# A nanobody at a tryptophan-bearing site on a MarR family regulator

A tryptophan projects from a helix of the target, offering a broad aromatic ring among charged and polar neighbours. Nearby strands add a phenylalanine, a valine and an arginine. The target is a DNA-binding transcriptional regulator of the MarR family, from Pseudomonadota, and the binder is a nanobody of 114 residues.

Target sequence: MTDQSTCTEDLNDLPEADERLARLVRLAARGFNRSLQMRLATQNVTFGQWIFFRILWQEDGLSQRELSDRAHLTEPTAHSALTKMEELGYIVRRNIEGNRRRQHAFLTERGWQLRGLLEPLAIEANEVAVEGLTKDEQINLKRSLAKMIRNLEQDEKDAVRRGIRVPPTKGMGV

Starting nanobody: DVQLQESGGGLVQAGGSLRLSCAASGSPSLGFLTGWWRQAPGKEREFVARIVLKSDTRLADSVKGRFTISIDSAENTLALQMNRLKPEDTAVYYCFALQSELYWGQGTQVTVSS

Modelled complex:
Amino acid sequence: MTDQSTCTEDLNDLPEADERLARLVRLAARGFNRSLQMRLATQNVTFGQWIFFRILWQEDGLSQRELSDRAHLTEPTAHSALTKMEELGYIVRRNIEGNRRRQHAFLTERGWQLRGLLEPLAIEANEVAVEGLTKDEQINLKRSLAKMIRNLEQDEKDAVRRGIRVPPTKGMGV
Amino acid sequence: DVQLQESGGGLVQAGGSLRLSCAASGSPSLGFLTGWWRQAPGKEREFVARIVLKSDTRLADSVKGRFTISIDSAENTLALQMNRLKPEDTAVYYCFALQSELYWGQGTQVTVSS
């Protein structure tokens, strides 16, 4: 039993309580990404490759531009990552008859089979991050984040309608 | 050489149903990834449904709840059950299989009249 004078459950929360929510969200996102990245490294998979795996496991056969847009990466960065993934045997790029000259990325059998190895690592990273949260706390957190995301999406739409310049989207995990 | 043969297309009234089938020749199986894409007149070919590793299925949002994809393991044939068809489902439907290469069938016409 821990000493009550050193209880960390209540007394050590003051610095985080003073931070704006946006800063806490950024710190948590960085922590999630690093926890996943260190697990992926045990399988020689980079975080950038993980992003494309996750997209393609959900929707295979996307064009390179569609993948770049969904990953929120610049086209040169996406091109470099996809080229490496093809070299490693994770994807193939093929033209689809009837779709102009665009190439579409498809996971190889190895790329599909990696799902069973990599998804558990992401689940584990999430479980570590939410340790000590009840199921109700996790549900409420998801609801709050979803509402914040919708509010910020609406703010961007409103800015566009008012003619305010909106910078292009950059970054991972958005 | 691997050849994919679709069957089951045709003309149907809106709200009706059709079942498409796809069989492979020149190969013992449809491979690890097989499914359907479609191409409406004047449009690019678009994803409809796929099965990977004979068990994991996905359907496009536009057909979820109306279409079902399956493999008959005994016959090793791919099927697409299309219910509550709409005029916007009118297209040539292509079976595909990814093995060492990406193979396509010749397509089967589905026409949904209003």

All structures and binding effects here are computed, not measured, and may be mistaken. Numbering runs sequentially along each chain and follows no antibody scheme.

In the starting model, the nanobody's CDR1 and CDR2 loops gather around that tryptophan, target Trp112, while CDR3 lies against the strands. Each mutant is made from the reference, the best design so far, and compared with it. Its mutations are kept only if it becomes the new reference.

## Mutant 1

The binder takes Val52 to Ile and Arg58 to Ser in CDR2, with Leu98 to Lys and Ser100 to Gln in CDR3. On the target, Val52 meets Trp112, Arg58 bonds to the Gln58 backbone and Glu59, Leu98 covers Val92 and Phe106, and Ser100 grazes Arg94.

According to the prediction, these mutations make the binder far worse at holding the target. No reliable pose emerges. A lysine facing a hydrophobic patch is one plausible cost, and the loss of arginine's polar bonds another.

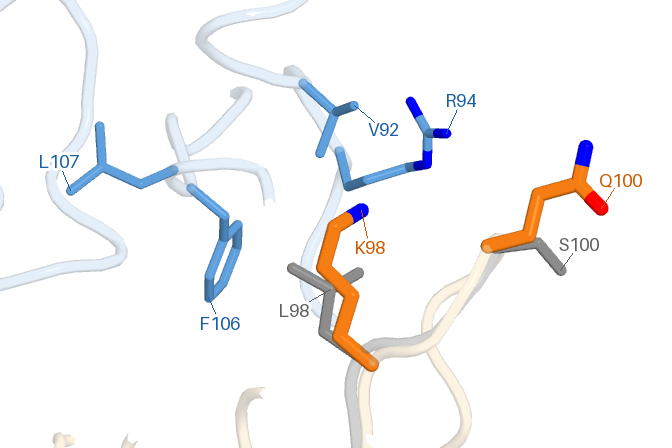
Leu98 to Lys and Ser100 to Gln, overlaid on the reference pose, with old side chains gray, new ones orange and target residues, including Val92, Arg94 and Phe106, blue. The close-ups each come from a single predicted structure, whose polar contacts are dashed; the description keeps to bonds found in a majority of the models.

## Mutant 2

The sole mutation is Leu33 to Pro in CDR1, where the leucine brushes target Asp60, Phe106 and Trp112.

Upon this mutation, the complex is predicted to form much less readily, and its geometry is uncertain. Such light contacts hardly explain the loss. Proline restricts the backbone and may, in this sequence, favor an unsuitable loop shape.

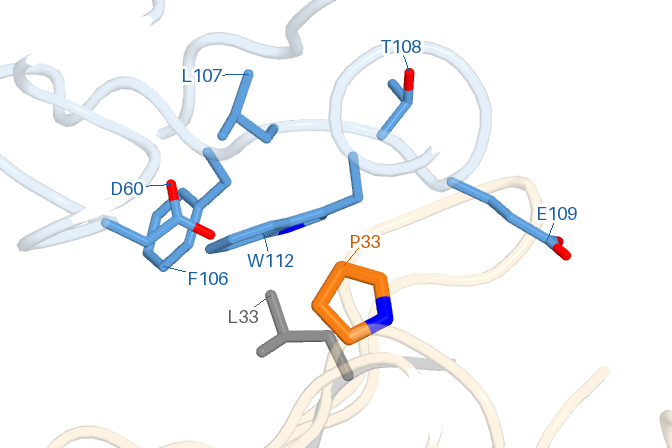
Leu33 to Pro near target Asp60, Phe106 and Trp112.

## Mutant 3

This mutant combines Phe32 to Gly, Leu33 to Gly, Arg58 to Tyr and Leu102 to Phe. Phe32 rests on target Thr108, Glu109 and Trp112, beside the lightly engaged Leu33. Arg58 pairs with target Glu59, and Leu102 lies against target Arg94 and Phe106.

If the binder takes on these mutations, its engagement will likely be severely impaired. The model cannot place it with confidence. Two adjacent glycines remove nonpolar surface and may loosen CDR1, although their share of the loss is unknown.

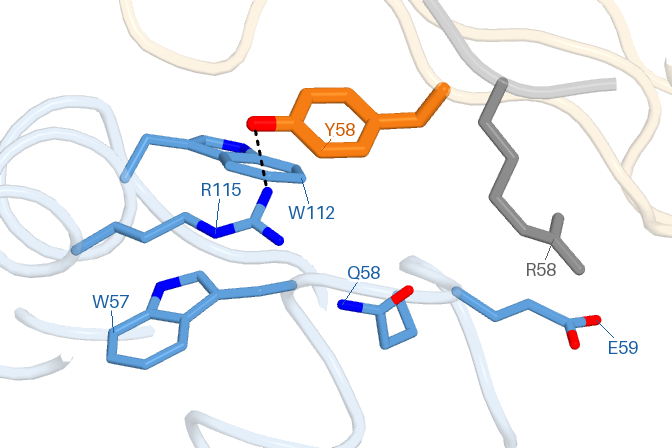
Arg58 to Tyr near target Trp57, Gln58 and Glu59.

## Mutant 4

The mutations are Asp56 to Ala, Arg58 to Leu, Leu98 to Lys and Glu101 to Gln. The three original charged residues form salt bridges with target Arg115, Glu59 and Arg94, respectively, while Leu98 covers target Val92 and Phe106.

Of the two designs, the better predicted binder is the reference, by far. The mutant has no dependable pose, perhaps because neutral replacements give up the charge pairing across the site.

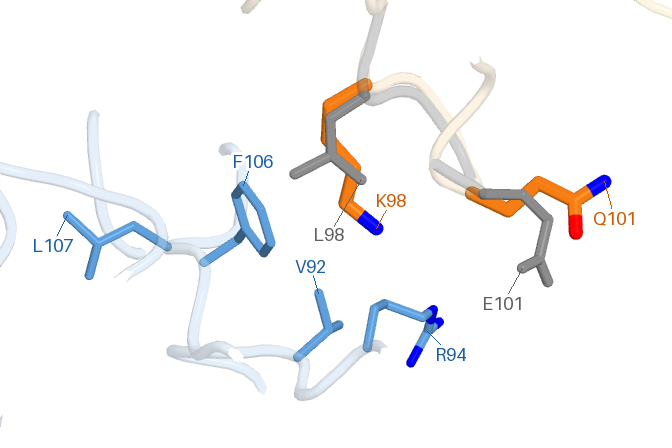
Leu98 to Lys and Glu101 to Gln, overlaid on the reference pose near target Val92, Arg94 and Phe106.

## Mutant 5

Phe32 to Asp and Leu33 to Ile accompany Arg58 to Lys and Ser100 to Arg. Phe32 lies on target Thr108, Glu109 and Trp112, and Arg58 bridges to target Glu59. Leu33 and Ser100 make only glancing contacts.

The prediction is that this set leaves the binder much less able to hold the target. Its new contacts are unresolved, but aspartate would replace an aromatic ring with a negative charge near target Glu109, a possible source of repulsion.

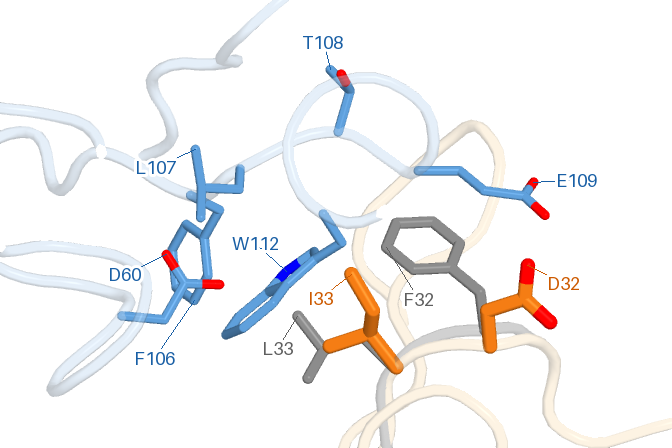
Phe32 to Asp and Leu33 to Ile, overlaid on the reference pose near target Thr108, Glu109 and Trp112.

## Mutant 6

The binder receives Leu33 to Ile, Val52 to Leu, Asp56 to Ser and Leu98 to Pro. Leu33 skims target Trp112 and Val52 presses on it. Asp56 pairs with target Arg115, and Leu98 sits on the target's strands.

With these mutations, the complex is expected to form far less readily. No clear arrangement is found. The missing acidic group and a proline constraint in CDR3 could both contribute.

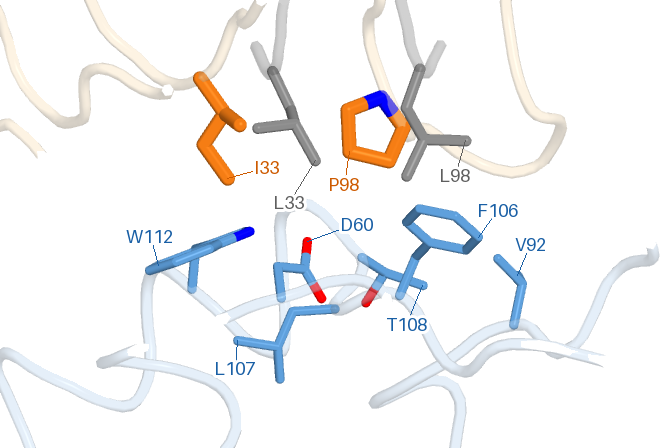
Leu98 to Pro and Leu33 to Ile near target Val92, Phe106 and Trp112.

## Mutant 7

Thr34 to Ser and Thr57 to Ile join Arg58 to Lys. Neither threonine touches the target steadily, whereas Arg58 bonds to target Gln58 and Glu59.

If the binder adopts this trio, its engagement will likely be impaired. Without a trustworthy pose, the cause stays open: the threonines may support their loops, or lysine may reproduce arginine's bonds imperfectly here.

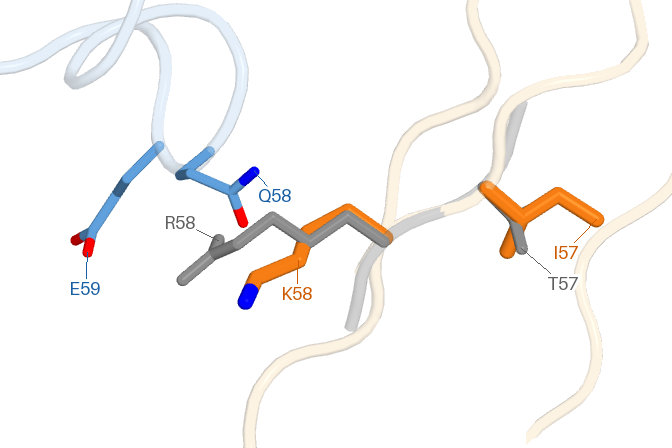
Arg58 to Lys and Thr57 to Ile near target Gln58 and Glu59.

## Mutant 8

The mutations are Arg50 to Met, Leu53 to Ile, Arg58 to Ile and Leu98 to Tyr. Arg50 lies against target Trp112, close to target Arg115, and the two binder arginines hydrogen-bond to the target backbone at Trp57 and Gln58. Leu53 grazes the target's helix, and Leu98 covers target Val92 and Phe106.

Between reference and mutant, the prediction strongly prefers the reference. The mutant's placement is uncertain. Losing the backbone hydrogen bonds may outweigh any relief of repulsion from target Arg115.

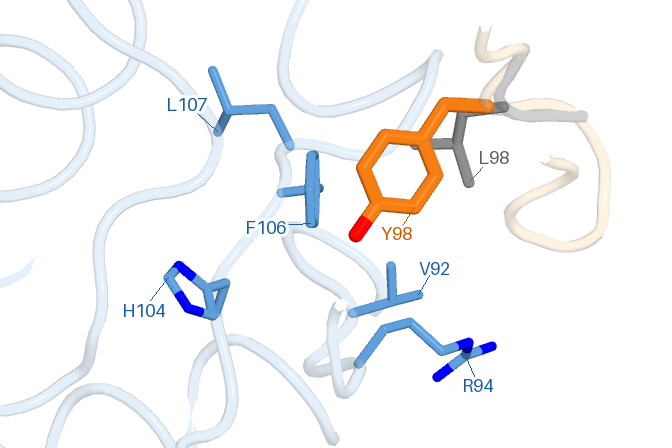
Leu98 to Tyr, overlaid on the reference pose near target Val92, Arg94 and Phe106.

## Mutant 9

The single mutation is Leu53 to Phe in CDR2. The leucine just reaches target Glu109, Trp112 and Gln113.

According to the prediction, phenylalanine makes the binder better at holding the target, and this mutant becomes the reference. Phe53 settles against those same helical residues, probably because its larger, flat ring fills space that leucine leaves open. Elsewhere, binder Trp37 gains contact with target Gly61, while binder Leu98 eases away from target Phe106.

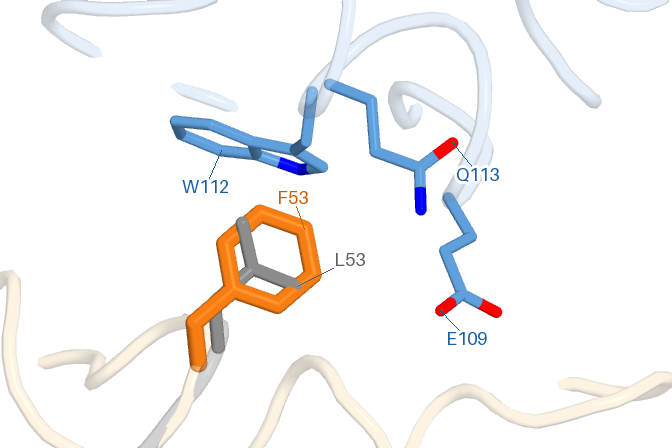
Leu53 to Phe near target Glu109, Trp112 and Gln113.

## Mutant 10

Leu33 to Pro is combined with Leu98 to Ala, Gln99 to Arg and Glu101 to Asp in CDR3. Leu33 lightly touches target Asp60, Leu107 and Trp112, and Leu98 now only skims the strands. Gln99 has no steady partner, and Glu101 pairs with target Arg94.

Upon these mutations, the complex is predicted to form more readily, making this the new reference. The pose shifts. Pro33 nestles against target Glu109 and Trp112, while Arg99 forms a salt bridge and a backbone-to-backbone hydrogen bond with Glu109. Asp101 keeps the bridge to target Arg94, Ala98 makes light contacts, and binder Phe32 withdraws from target Thr108 and Trp112.

The same proline fares badly in mutant 2, so its value appears to depend on Phe53, the altered CDR3 or both. No single mutation can claim the gain.

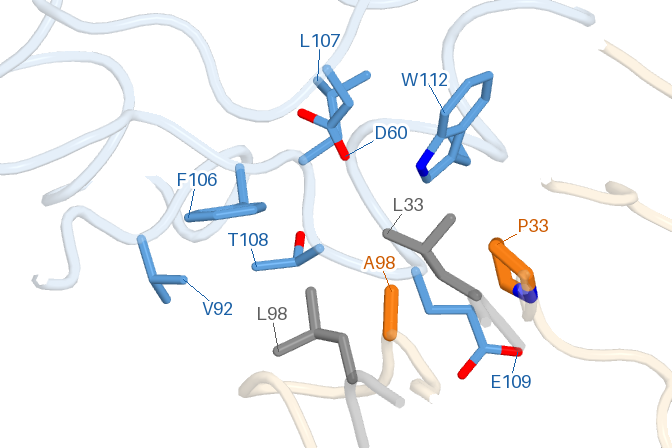
Leu98 to Ala and Leu33 to Pro near target Phe106, Glu109 and Trp112.

## Mutant 11

Arg58 to Lys is now made alone. In the current pose, the arginine leans on target Gln58 and hydrogen-bonds to its backbone.

If the binder takes on this lysine, its engagement will likely be about preserved, and the reference stays. Lys58 loses the packing but keeps the hydrogen bond, suggesting that either long, basic donor serves here.

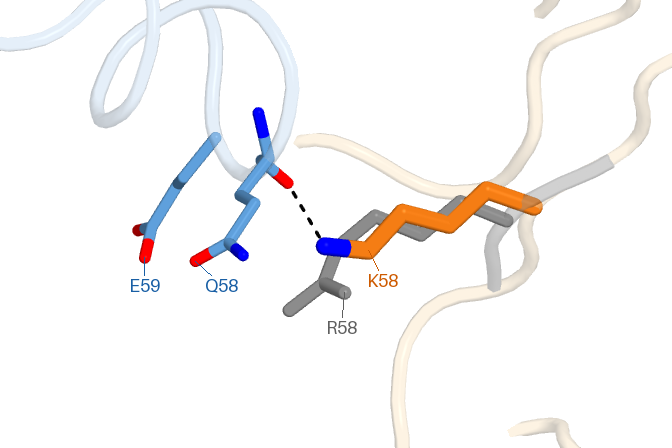
Arg58 to Lys near target Gln58 and Glu59.

## Mutant 12

The mutations are Gly31 to Tyr, Arg58 to Asn, Asp101 to Glu and Leu102 to Trp. On the target, Gly31 grazes Glu109, Arg58 bonds to Gln58, Asp101 pairs with Arg94, and Leu102 covers Val92 and Phe106.

Of the two, the reference is predicted to be much the better binder. The mutant finds no convincing pose. Glutamate at 101 pairs with target Arg94 in earlier designs, so the bulky new rings or the shortened donor at 58 seem likelier causes.

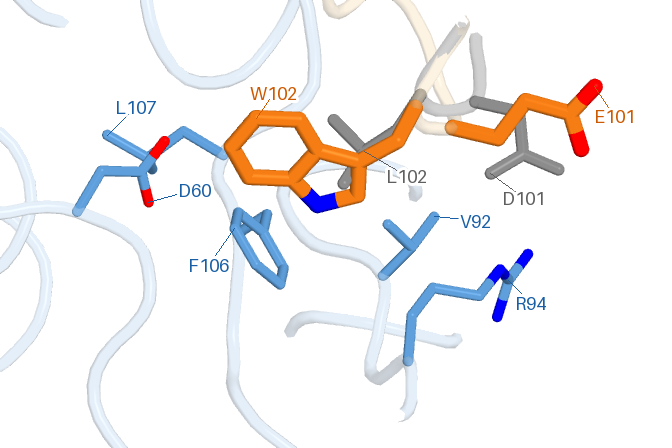
Leu102 to Trp and Asp101 to Glu, overlaid on the reference pose near target Val92, Arg94 and Phe106.

## Mutant 13

This mutant carries Phe32 to Tyr, Pro33 to Ser, Arg50 to Ile and Asp101 to Leu. Phe32 brushes target Glu109, and Pro33 and Arg50 both meet target Trp112. Arg50 also bonds to the target's Trp57 backbone, and Asp101 to target Arg94.

By the prediction, these mutations greatly weaken the binder's hold. New contacts cannot be assigned, but disturbing the tryptophan's partners while removing a salt bridge plausibly undermines both the helix and strand contacts.

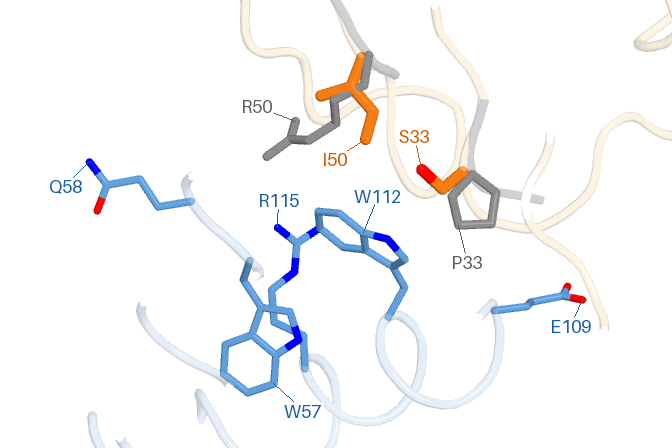
Arg50 to Ile and Pro33 to Ser, overlaid on the reference pose near target Trp57, Glu109 and Trp112.

## Mutant 14

Pro33 to Asn comes with Arg58 to Leu and Leu102 to Trp. The original residues touch, respectively, target Glu109 and Trp112, target Gln58, and target Val92 and Phe106.

After these mutations, the complex is expected to form far less readily, with no well-defined pose. Leucine's side chain cannot donate a hydrogen bond, and tryptophan may crowd the strands. That tryptophan recurs from mutant 12, but neither case isolates it.

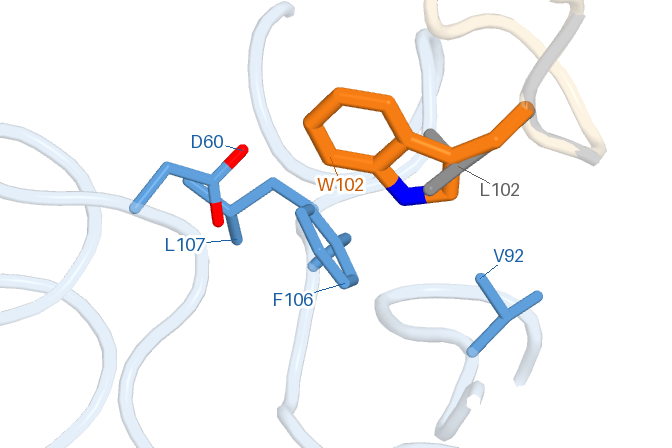
Leu102 to Trp, overlaid on the reference pose near target Val92 and Phe106.

## Mutant 15

The mutations are Pro28 to Ile, Pro33 to Glu, Phe53 to Gly and Ala98 to Val. Pro28 has no lasting target contact, Pro33 and Phe53 both rest on target Trp112, and Ala98 lightly touches target Leu107 through Glu109, as well as Trp112.

Should the binder take on this set, its engagement will likely be impaired. Glu33 hydrogen-bonds to target Trp112 but sits near the like charge of target Asp60. Gly53 loses touch with the helix, and binder Arg99 loses its bonds to target Glu109. These costs apparently exceed gains such as Val98 meeting target Phe106 and binder Glu44 pairing with target Arg100.

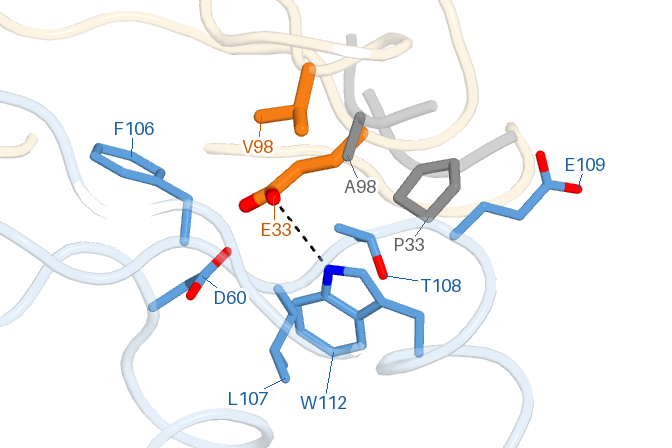
Pro33 to Glu and Ala98 to Val near target Asp60, Phe106 and Trp112.

## Mutant 16

The only mutation is Asp101 to Gly, at the CDR3 residue that forms a salt bridge with target Arg94.

Of reference and mutant, the better predicted binder is the reference, by a wide margin. No reliable pose remains. This isolated change suggests that the salt bridge is an anchor, although glycine's flexibility may also unsettle the loop.

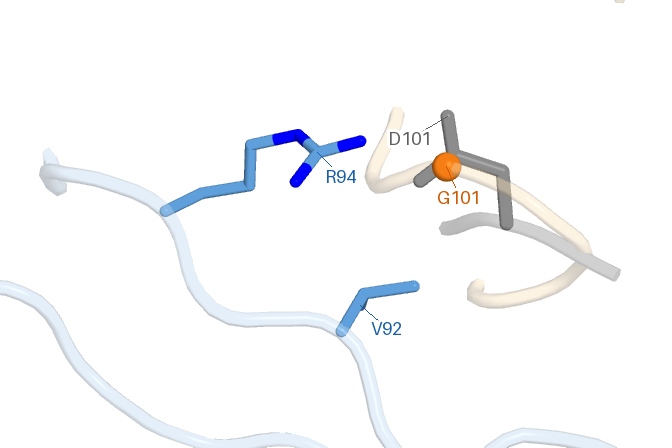
Asp101 to Gly near target Val92 and Arg94.

## Mutant 17

Lys54 to Gly joins Arg58 to Lys and Leu102 to Val. Lys54 has no steady target partner, Arg58 bonds to the target's Gln58 backbone, and Leu102 covers target Val92 and Phe106.

According to the prediction, these mutations make the binder better at holding the target, and all three are kept. Lys58 retains the hydrogen bond, Val102 keeps leucine's partners, and Gly54 makes no steady contact. Binder Phe96 now reaches target Phe106, possibly because the smaller valine leaves room. Lysine alone is about neutral in mutant 11, which points toward position 54, position 102 or the combination.

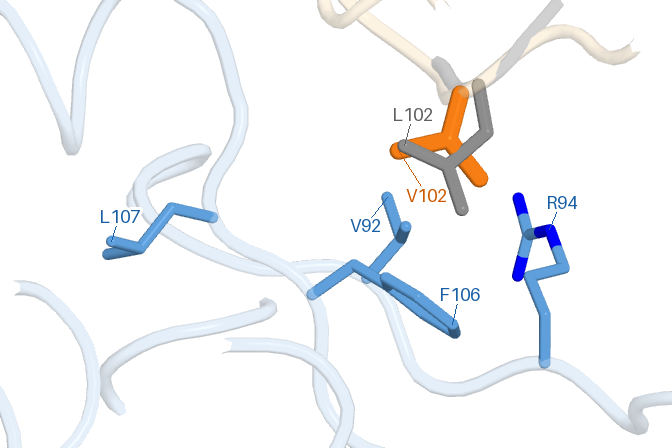
Leu102 to Val near target Val92, Arg94 and Phe106.

## The final design and what the target favors

The best design overall is mutant 17, predicted to bind far better than the start and modelled with a confident interface. It accumulates the mutations of mutants 9, 10 and 17.

Final nanobody: DVQLQESGGGLVQAGGSLRLSCAASGSPSLGFPTGWWRQAPGKEREFVARIVFGSDTKLADSVKGRFTISIDSAENTLALQMNRLKPEDTAVYYCFAARSDVYWGQGTQVTVSS

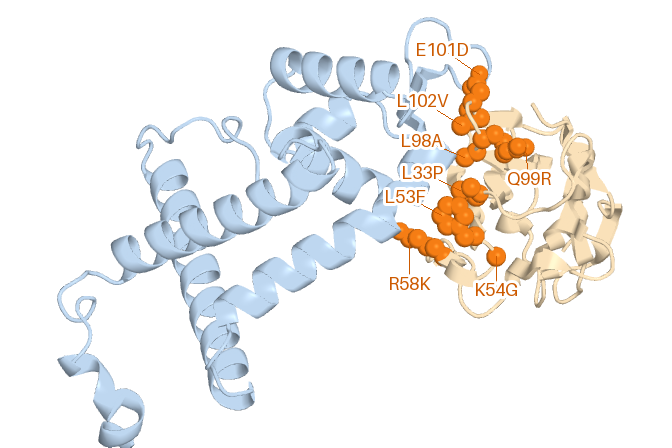
The whole final complex, with the target pale blue, the binder pale orange and side chains that differ from the start as orange spheres.

The predictions favor a binder that surrounds target Trp112, here with Pro33, Arg50, Val52 and Phe53. The aromatic ring at 53 is the one gain traced to a single mutation, while proline at 33 suits only some backgrounds. Target Phe106 is a second nonpolar centre, met by binder Trp37, Phe96, Trp104 and a compact aliphatic residue at 102. A small alanine at 98 fits against target Thr108.

Around these patches, the predictions favor complementary charges. The clearest case is an acid at binder position 101 facing target Arg94. Binder Asp56, Glu44 and Arg99 pair with target Arg115, Arg102 and Glu109, respectively, and either arginine or lysine at 58 reaches the target's Gln58 backbone.

The predictions argue most directly against replacing the acid at 101 with glycine. On the weaker evidence of combined mutations, they also discourage acids at binder positions 32 and 33, lysine at 98, tryptophan at 102, and stripping away the side chains that enclose the target's tryptophan.